# Reshaping a nanobody against a death-on-curing family toxin

The target is a death-on-curing family toxin from a type II toxin-antitoxin system of Weissella cibaria, and the binder is a 125-residue nanobody.

Target sequence: MSQVKYLTAAEVLHLNETAIATLGGGNAGVQSPRAFDVVITQPQQIVFGQEMYPTIWLKAAYMMQQIVKTPVFVDGSKRTAMLVVQTFLTANGYDPRQIFLKMYRRLRLK

Starting nanobody: QVQLQESGGGLVQAGGSLRLSCAASGHTSSIYIMGWFRQAPGKEREFVGAIHRIISSTSYADSVKDRFTISRDNAKNTVYLEMNNLKPEDTAVYYCAANTTLLGLFSSEDAYNYWGQGTQVTVSS

The predicted pose of the binder on its target:
Amino acid sequence: MSQVKYLTAAEVLHLNETAIATLGGGNAGVQSPRAFDVVITQPQQIVFGQEMYPTIWLKAAYMMQQIVKTPVFVDGSKRTAMLVVQTFLTANGYDPRQIFLKMYRRLRLK
Amino acid sequence: QVQLQESGGGLVQAGGSLRLSCAASGHTSSIYIMGWFRQAPGKEREFVGAIHRIISSTSYADSVKDRFTISRDNAKNTVYLEMNNLKPEDTAVYYCAANTTLLGLFSSEDAYNYWGQGTQVTVSS
Repeated sequence: MSQVKYLTAAEVLHLNETAIATLGGGNAGVQSPRAFDVVITQPQQIVFGQEMYPTIWLKAAYMMQQIVKTPVFVDGSKRTAMLVVQTFLTANGYDPRQIFLKMYRRLRLK
Repeated sequence: QVQLQESGGGLVQAGGSLRLSCAASGHTSSIYIMGWFRQAPGKEREFVGAIHRIISSTSYADSVKDRFTISRDNAKNTVYLEMNNLKPEDTAVYYCAANTTLLGLFSSEDAYNYWGQGTQVTVSS
């Protein structure tokens, strides 16, 4: 039971709805269905027997970048990205406060 | 701003079952995670399990896995701890806790902002 728990399309959309409700305005919903599918599926991709995103931190960083930099949702992209990442990490037993340190280390190695 | 009240504790024979409830009130829309902890006499408070409010995700301590189940009724702002096949070592005060930041390690009591008063569970042999 050490497998990563991934968020479903319905769960991620629910988090966008939550983000919009807390903003007090804007429209929930998917703007780009292709980009949305990529956010859901890409973190768990395996190519030639290797995970494309082999750590929980890389999976979280990918989802954050895609949601923020690509118009996945009509509104609330930044808050949605934060909720998605925090929910994903906590659902897998990780503390979201560590994500900035992990992402900083990865970016500096590029 | 969030108040939590546990109920359902009591005395039960080993092998029996008991269901605890935790009713939340106040700013309940701010709650992301509800956790259950317990403290036996002479021991430190330990994690029992937690449930996310938004997604279908639960987690349990190894010692209670397969015997305890956490569920929620969001309409009532209530979470439940169903305890089956109870053992004398499950004797403790059980606490409900709420996380309103979606930060921290949810198996750590430090992640929880609000706590109930606790309810006693006693399992006789």

The starting design sits on a largely helical surface. Its CDR2 lays His52 against the target's Thr87, Thr90 and Ala91, Ile54 against His14 and Leu15, and Ile55 against Leu7, Glu11 and Thr87, while Ser56 makes backbone hydrogen bonds with Lys5 and Glu11. In CDR3, Thr101 and Leu102 make backbone hydrogen bonds with the target's Gln86, Leu103 rests on Pro96 and Arg97, and Gly104 bonds to Asp95. CDR1 contributes Tyr32, against the target's Leu83.

Residues are numbered sequentially along each chain, not by an antibody scheme. Each mutant is built on and compared with the baseline, the best design up to that point. All structures and binding effects here are computed, and none is an experimental measurement.

## 1. S56R

S56R, in CDR2, is expected to reduce affinity. Ser56 makes backbone hydrogen bonds with the target's Lys5 and Glu11, whereas arginine only grazes Glu11. A positive charge near a glutamate looks attractive, but no salt bridge appears, and the long side chain may disturb the local backbone.

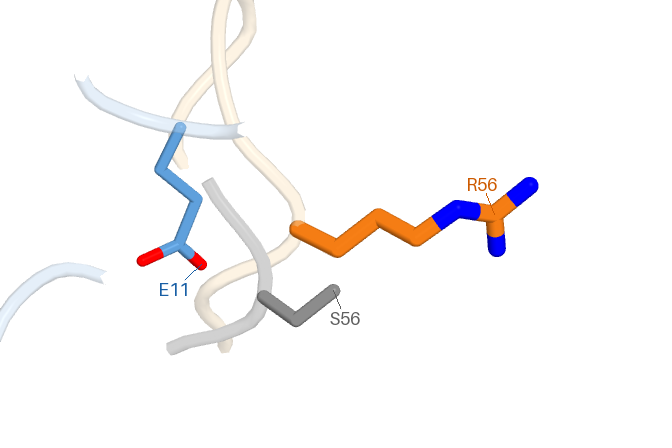
S56R beside the target's Glu11, with the old side chain in gray, the new one in orange and target residues in blue. Only one of the repeated predictions is pictured each time, with dashes for its possible hydrogen bonds; a bond that most other predictions lack is treated as absent in the text.

## 2. L102V

With L102V in CDR3, predicted affinity is much lower. Leu102 both lies against the target's Gln86 and bonds to it through the backbone; the valine mutant cannot be placed reliably. Valine is shorter and branches next to the main chain, so it may lose reach and strain the loop.

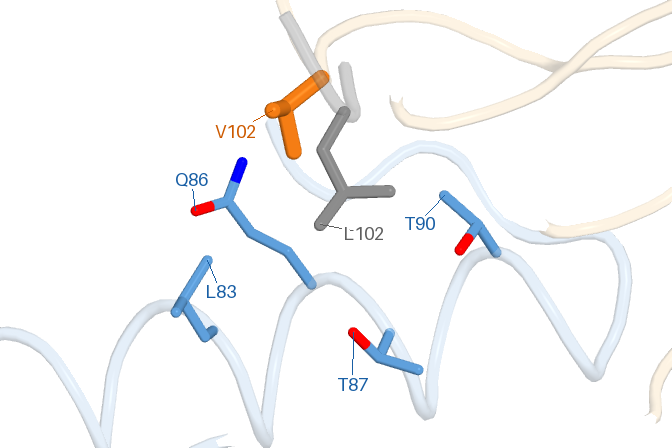
L102V laid onto the earlier design's pose, with the target's Leu83, Gln86, Thr87 and Thr90.

## 3. G104N

G104N is expected to reduce affinity sharply. Gly104 makes a backbone hydrogen bond with the target's Asp95, and with asparagine no dependable complex emerges. Glycine permits close approaches and unusual backbone angles, either of which this stretch of CDR3 may need.

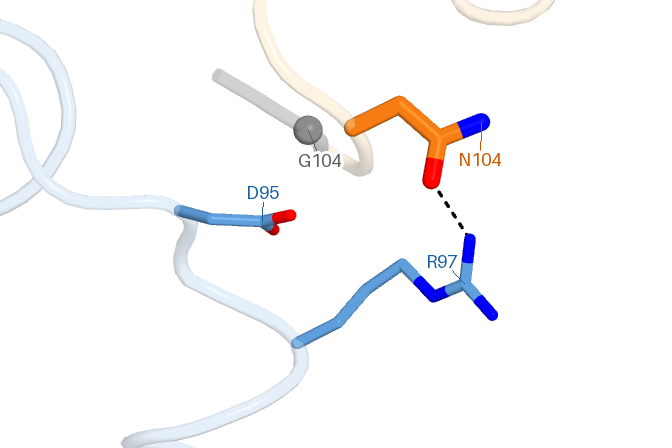
G104N with the target's Asp95 and Arg97.

## 4. L105H

Predicted affinity is higher with L105H, which becomes the baseline. Leu105 only brushes the target's Gly93, Tyr94 and Asp95, while histidine hydrogen-bonds to the backbone of Gly93. The binder's Thr58 also gains a backbone hydrogen bond with the target's Lys5. A polar ring plausibly suits this exposed loop backbone, though either new bond could contribute.

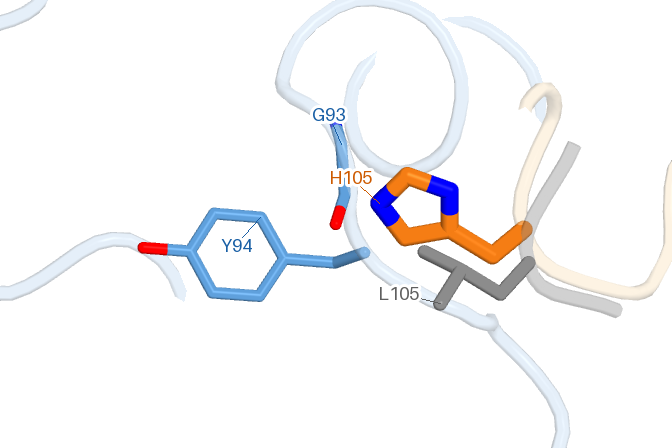
L105H with the target's Gly93 and Tyr94.

## 5. Y32I + I55S

Y32I + I55S gives a much lower predicted affinity. In the baseline, Tyr32 covers the target's Leu83 and Ile55 sits among Leu7, Glu11 and Thr87; the mutant's position is uncertain. Both mutations shrink a packing side chain, and serine gives up hydrophobic character too, but their effects cannot be separated.

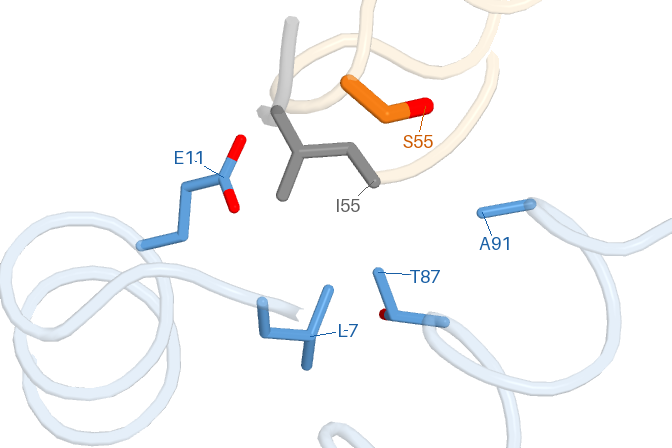
I55S with the target's Leu7, Glu11, Thr87 and Ala91.

## 6. F106Y

F106Y leaves predicted affinity about the same, and the baseline keeps phenylalanine. Either ring at this CDR3 position lies against the target's Gly93. The added hydroxyl finds no partner on the target, which probably explains the indifference.

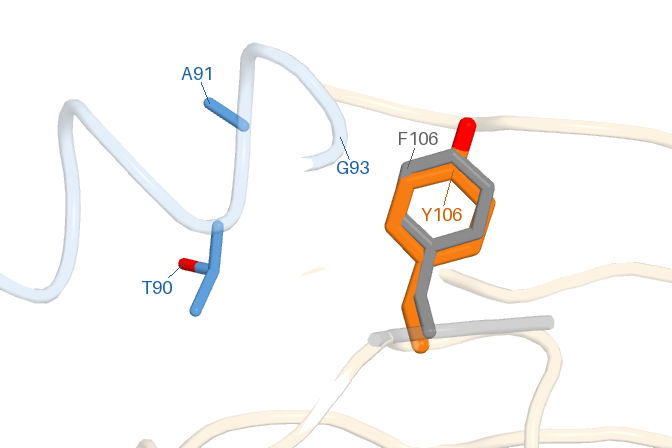
F106Y with the target's Thr90, Ala91 and Gly93.

## 7. H52S

H52S is expected to reduce affinity greatly. In the current baseline, His52 hydrogen-bonds to the target's Thr90 and rests on Thr90 and Ala91. With serine, the nanobody has no well-defined placement. Serine can still form hydrogen bonds, but is probably too short to cover this part of the helix.

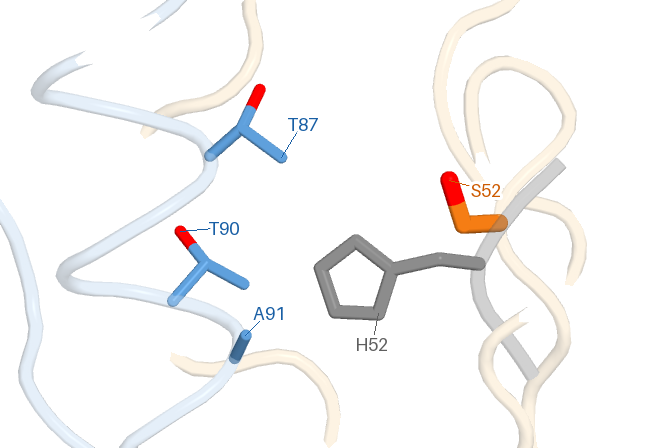
H52S with the target's Thr87, Thr90 and Ala91.

## 8. I55F + L103E

For I55F + L103E, predicted affinity is far lower. The baseline has Ile55 against the target's Leu7, Glu11 and Thr87, and Leu103 against Pro96 and Arg97; the mutant yields no trustworthy arrangement. Phenylalanine may crowd its site, and glutamate, despite the nearby arginine, is a poor cover for proline. Either could be responsible.

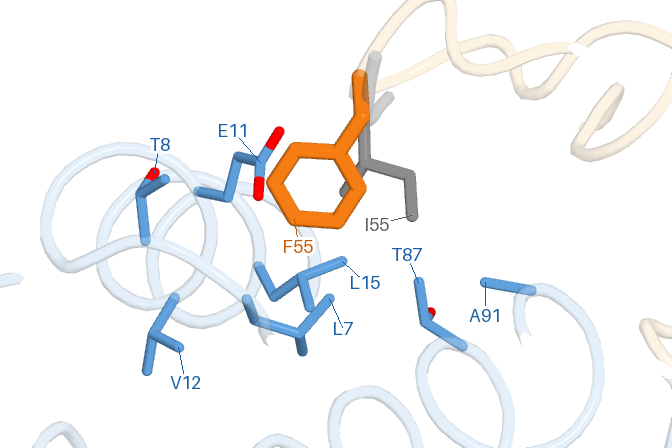
I55F laid onto the earlier design's pose, with target residues including Leu7, Glu11, Leu15 and Thr87.

## 9. G104S

Predicted affinity is again much lower with G104S. The baseline's backbone hydrogen bond from Gly104 to the target's Asp95 gives way to a complex too uncertain to interpret. Serine is small, so this result, alongside asparagine, suggests that the position has little tolerance for any side chain.

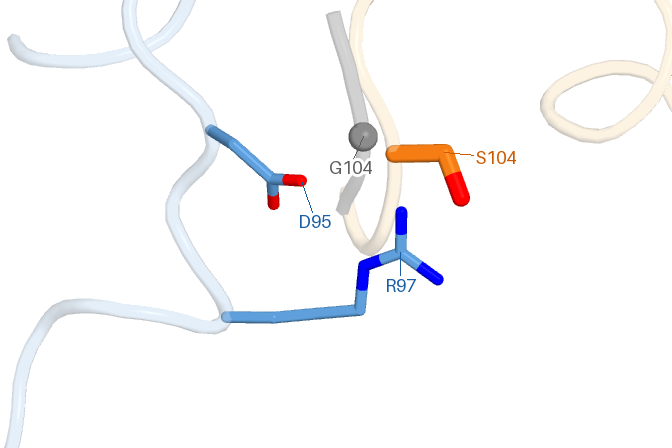
G104S with the target's Asp95 and Arg97.

## 10. H52F

H52F is expected to enhance affinity and joins L105H in the baseline. Phenylalanine keeps the packing against the target's Thr90 and Ala91 while giving up histidine's hydrogen bond to Thr90. That bond is evidently dispensable in the model. A larger, nonpolar ring probably fits the threonine and alanine methyl groups better and costs less to take out of water.

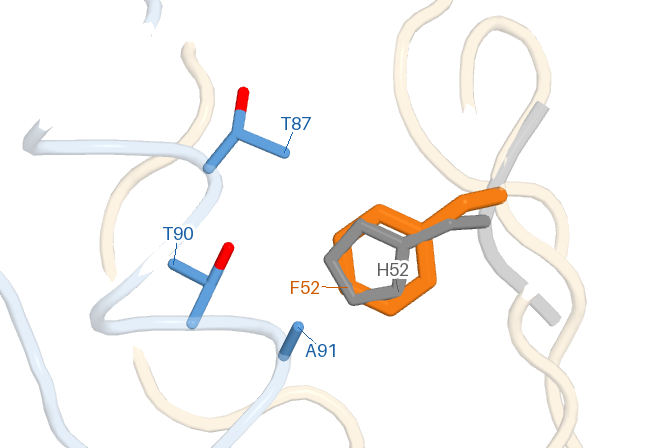
H52F with the target's Thr87, Thr90 and Ala91.

## 11. T101Y

T101Y is expected to reduce affinity substantially. Thr101 makes a backbone hydrogen bond with the target's Gln86; tyrosine loses it and settles on Leu83. The binder's Tyr32 leaves that leucine, moving against Gln86 and hydrogen-bonding to Thr87, while Leu102 loses both its bond and its packing with Gln86. The bulky ring seems to displace its neighbors, and their new contacts do not compensate.

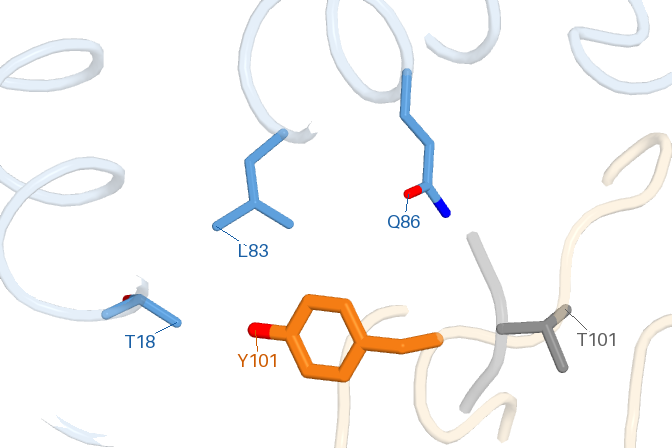
T101Y with the target's Thr18, Leu83 and Gln86.

## 12. T101S

With T101S, predicted affinity is essentially unchanged, so threonine stays. Serine retains the backbone hydrogen bond with the target's Gln86. Taken with the tyrosine mutant, this suggests that the position needs a side chain small enough to leave the main chain in place, and that threonine's methyl adds little.

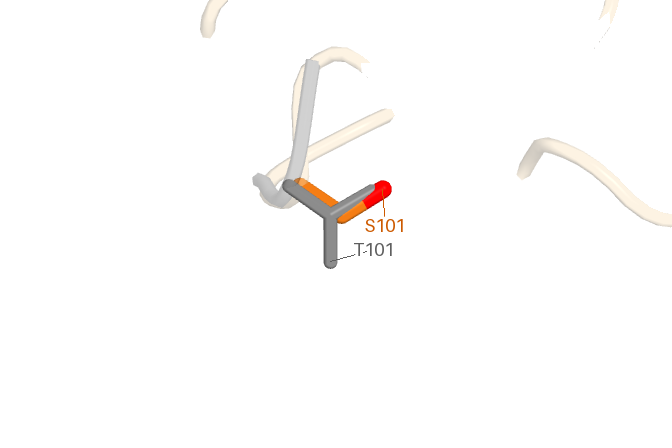
T101S, with no target residue close enough to be drawn.

## 13. S56G

Predicted affinity is lower for S56G. Ser56 now makes its backbone hydrogen bond only with the target's Glu11, and glycine holds no lasting contact. Next door, Ile55 loses its packing against the target's Leu7. Since arginine also gave up the bond, serine may be supporting a CDR2 conformation that neither a long side chain nor a flexible glycine preserves.

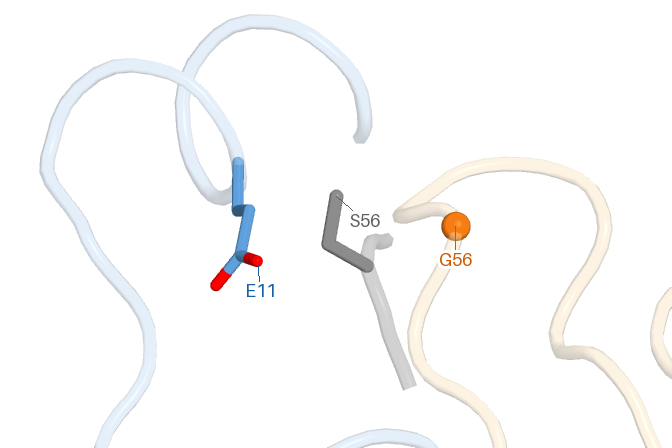
S56G beside the target's Glu11.

## 14. F52R + S56G

F52R + S56G is expected to reduce affinity severely. The baseline uses Phe52 against the target's Thr90 and Ala91 and Ser56 at Glu11, and the mutant cannot be positioned with any certainty. S56G alone cost less, so arginine probably adds to the damage by bringing a flexible, charged side chain to an uncharged patch.

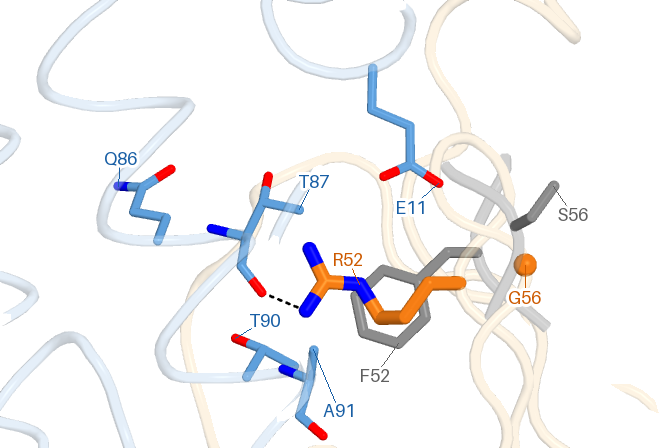
F52R + S56G with the target's Glu11, Gln86, Thr87, Thr90 and Ala91.

## 15. I54L + H105V

I54L + H105V raises predicted affinity, and both mutations enter the baseline. Leu54 meets the target's His14, Leu15 and Thr18, just as Ile54 does in the preceding design. Val105 gives up histidine's hydrogen bond and packing with the target's Gly93, and only skims Gly93 and Asp95.

The contacts do not explain the gain. Leucine may fit the helix more comfortably, but neither mutation is tested alone. The hydrogen bond from position 105 is, at least in this combination, unnecessary.

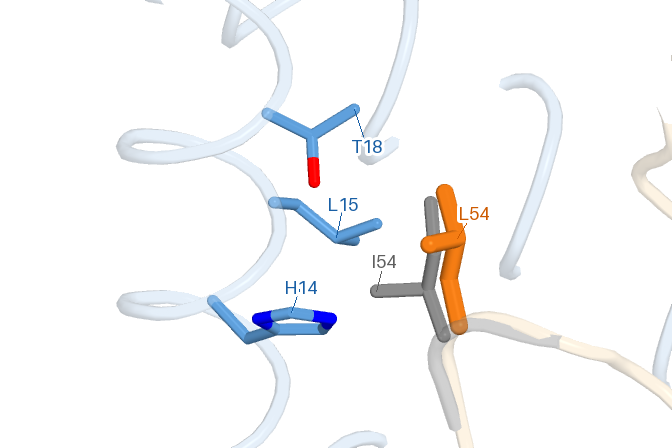
I54L with the target's His14, Leu15 and Thr18.

## 16. F106M

F106M makes no appreciable difference to predicted affinity and is not retained. Phe106 rests on the target's Gly93, whereas methionine turns to Thr90. The binder's Phe52 gains packing with the target's Thr87, and at the target's Lys5 a backbone hydrogen bond from Thr58 appears as packing by Ser57 disappears. These exchanges seem to balance out.

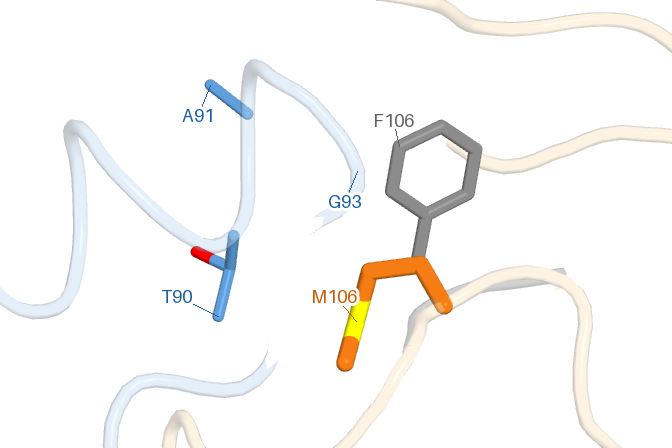
F106M with the target's Thr90, Ala91 and Gly93.

## 17. L54W + L102H

Predicted affinity is much lower with L54W + L102H, and the nanobody shifts on the target. Trp54 keeps contact with the target's His14 and hydrogen-bonds to Thr18, but loses leucine's packing on Leu15 and Thr18. Leu102 had covered the target's Gln86, Thr87 and Thr90. His102 keeps the backbone bond with Gln86 but lies against Thr18, Thr22 and Leu83, hydrogen-bonding to Thr22 and Arg79.

CDR1 gains contacts, His27 and Ser30 with the target's Ala21 and Tyr32 with Leu15. Meanwhile CDR2 lets go: Phe52 of Ala91, Ile55 of Leu7 and Ser56 of Glu11. The new hydrogen bonds apparently cannot repay the loss of the original fit, whichever mutation drives the move.

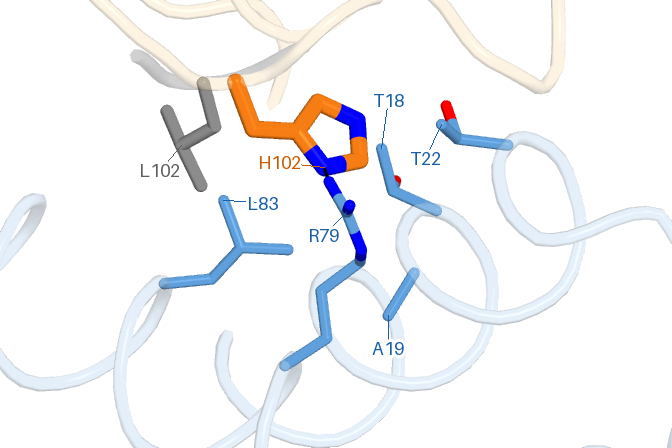
L102H, with the old binder laid onto the new pose, among the target's Thr18, Ala19, Thr22, Arg79 and Leu83.

## 18. F52I

F52I is expected to reduce affinity markedly. Phe52 covers the target's Thr90 and Ala91, and with isoleucine no credible docking remains. Hydrophobicity alone therefore seems insufficient. Histidine and phenylalanine, the residues that hold this site in the models, share a flat ring that isoleucine, serine and arginine lack.

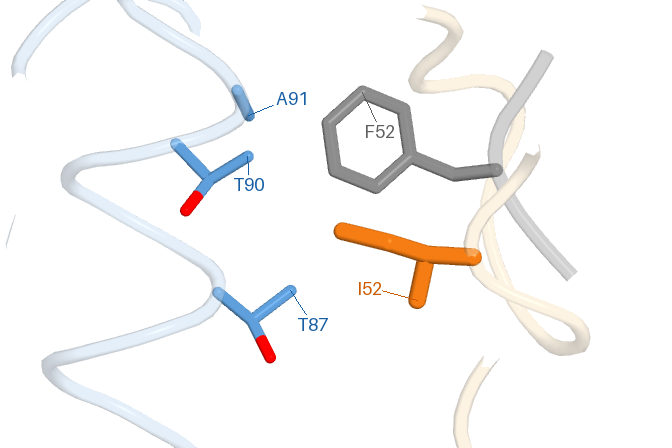
F52I with the target's Thr87, Thr90 and Ala91.

## 19. L54F + G104A

L54F + G104A has a far lower predicted affinity, with a shifted pose. Phe54 retains the target's His14 but loses Leu15 and Thr18. Ala104 exchanges glycine's backbone hydrogen bond with the target's Asp95 for a backbone bond and packing with Gln86.

Elsewhere, Tyr32 gains packing with the target's Leu15 and a hydrogen bond to Thr87, and Phe52 trades Ala91 for Thr87. Ser56 loses its bond with the target's Glu11, and Ser57 leaves Lys5. The earlier glycine substitutions make alanine a suspect, but the ring at 54 may contribute too.

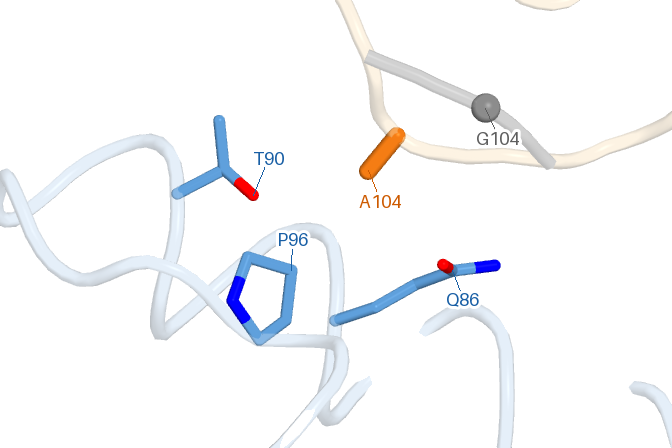
G104A, with the old binder laid onto the new pose, beside the target's Gln86, Thr90 and Pro96.

## The final design

The best design is mutant 15, which differs from the start by H52F + I54L + L105V, position 105 having passed through histidine. Its predicted affinity is much higher than the starting nanobody's, and its interface is modelled with confidence.

Final nanobody: QVQLQESGGGLVQAGGSLRLSCAASGHTSSIYIMGWFRQAPGKEREFVGAIFRLISSTSYADSVKDRFTISRDNAKNTVYLEMNNLKPEDTAVYYCAANTTLLGVFSSEDAYNYWGQGTQVTVSS

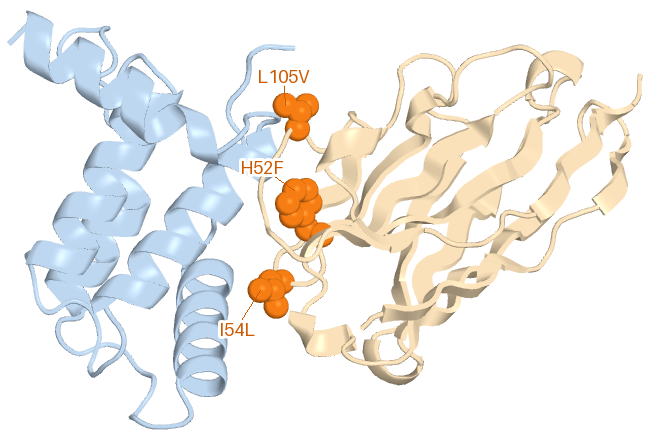
The final complex, with the target in pale blue, the binder in pale orange and the side chains that differ from the start as orange spheres.

## What this target wants from a binder

In CDR2, the predictions favor a flat ring at 52, preferably phenylalanine, over the target's Thr90 and Ala91. They favor leucine at 54 against the target's His14, Leu15 and Thr18, isoleucine at 55 against Leu7, Glu11 and Thr87, and serine at 56 for the backbone bond with Glu11.

In CDR3, they favor threonine or serine at 101 and leucine at 102, both bonding through the backbone with the target's Gln86, and glycine at 104 beside Asp95. Leu103 on the target's Pro96 and Arg97, and CDR1's Tyr32 on Leu83, also belong to the interface, although these positions, like 54 and 55, were changed only in pairs. Positions 105 and 106 look more permissive: histidine and valine both appear in improved designs at 105, and phenylalanine, tyrosine and methionine perform similarly at 106.

The predictions argue against replacing Gly104 or Ser56, removing the ring at 52, shortening Leu102, or adding bulk at 101. More tentatively, they disfavor large rings at 54 and 55. New hydrogen bonds that come at the expense of the established packing and backbone contacts are not expected to enhance affinity.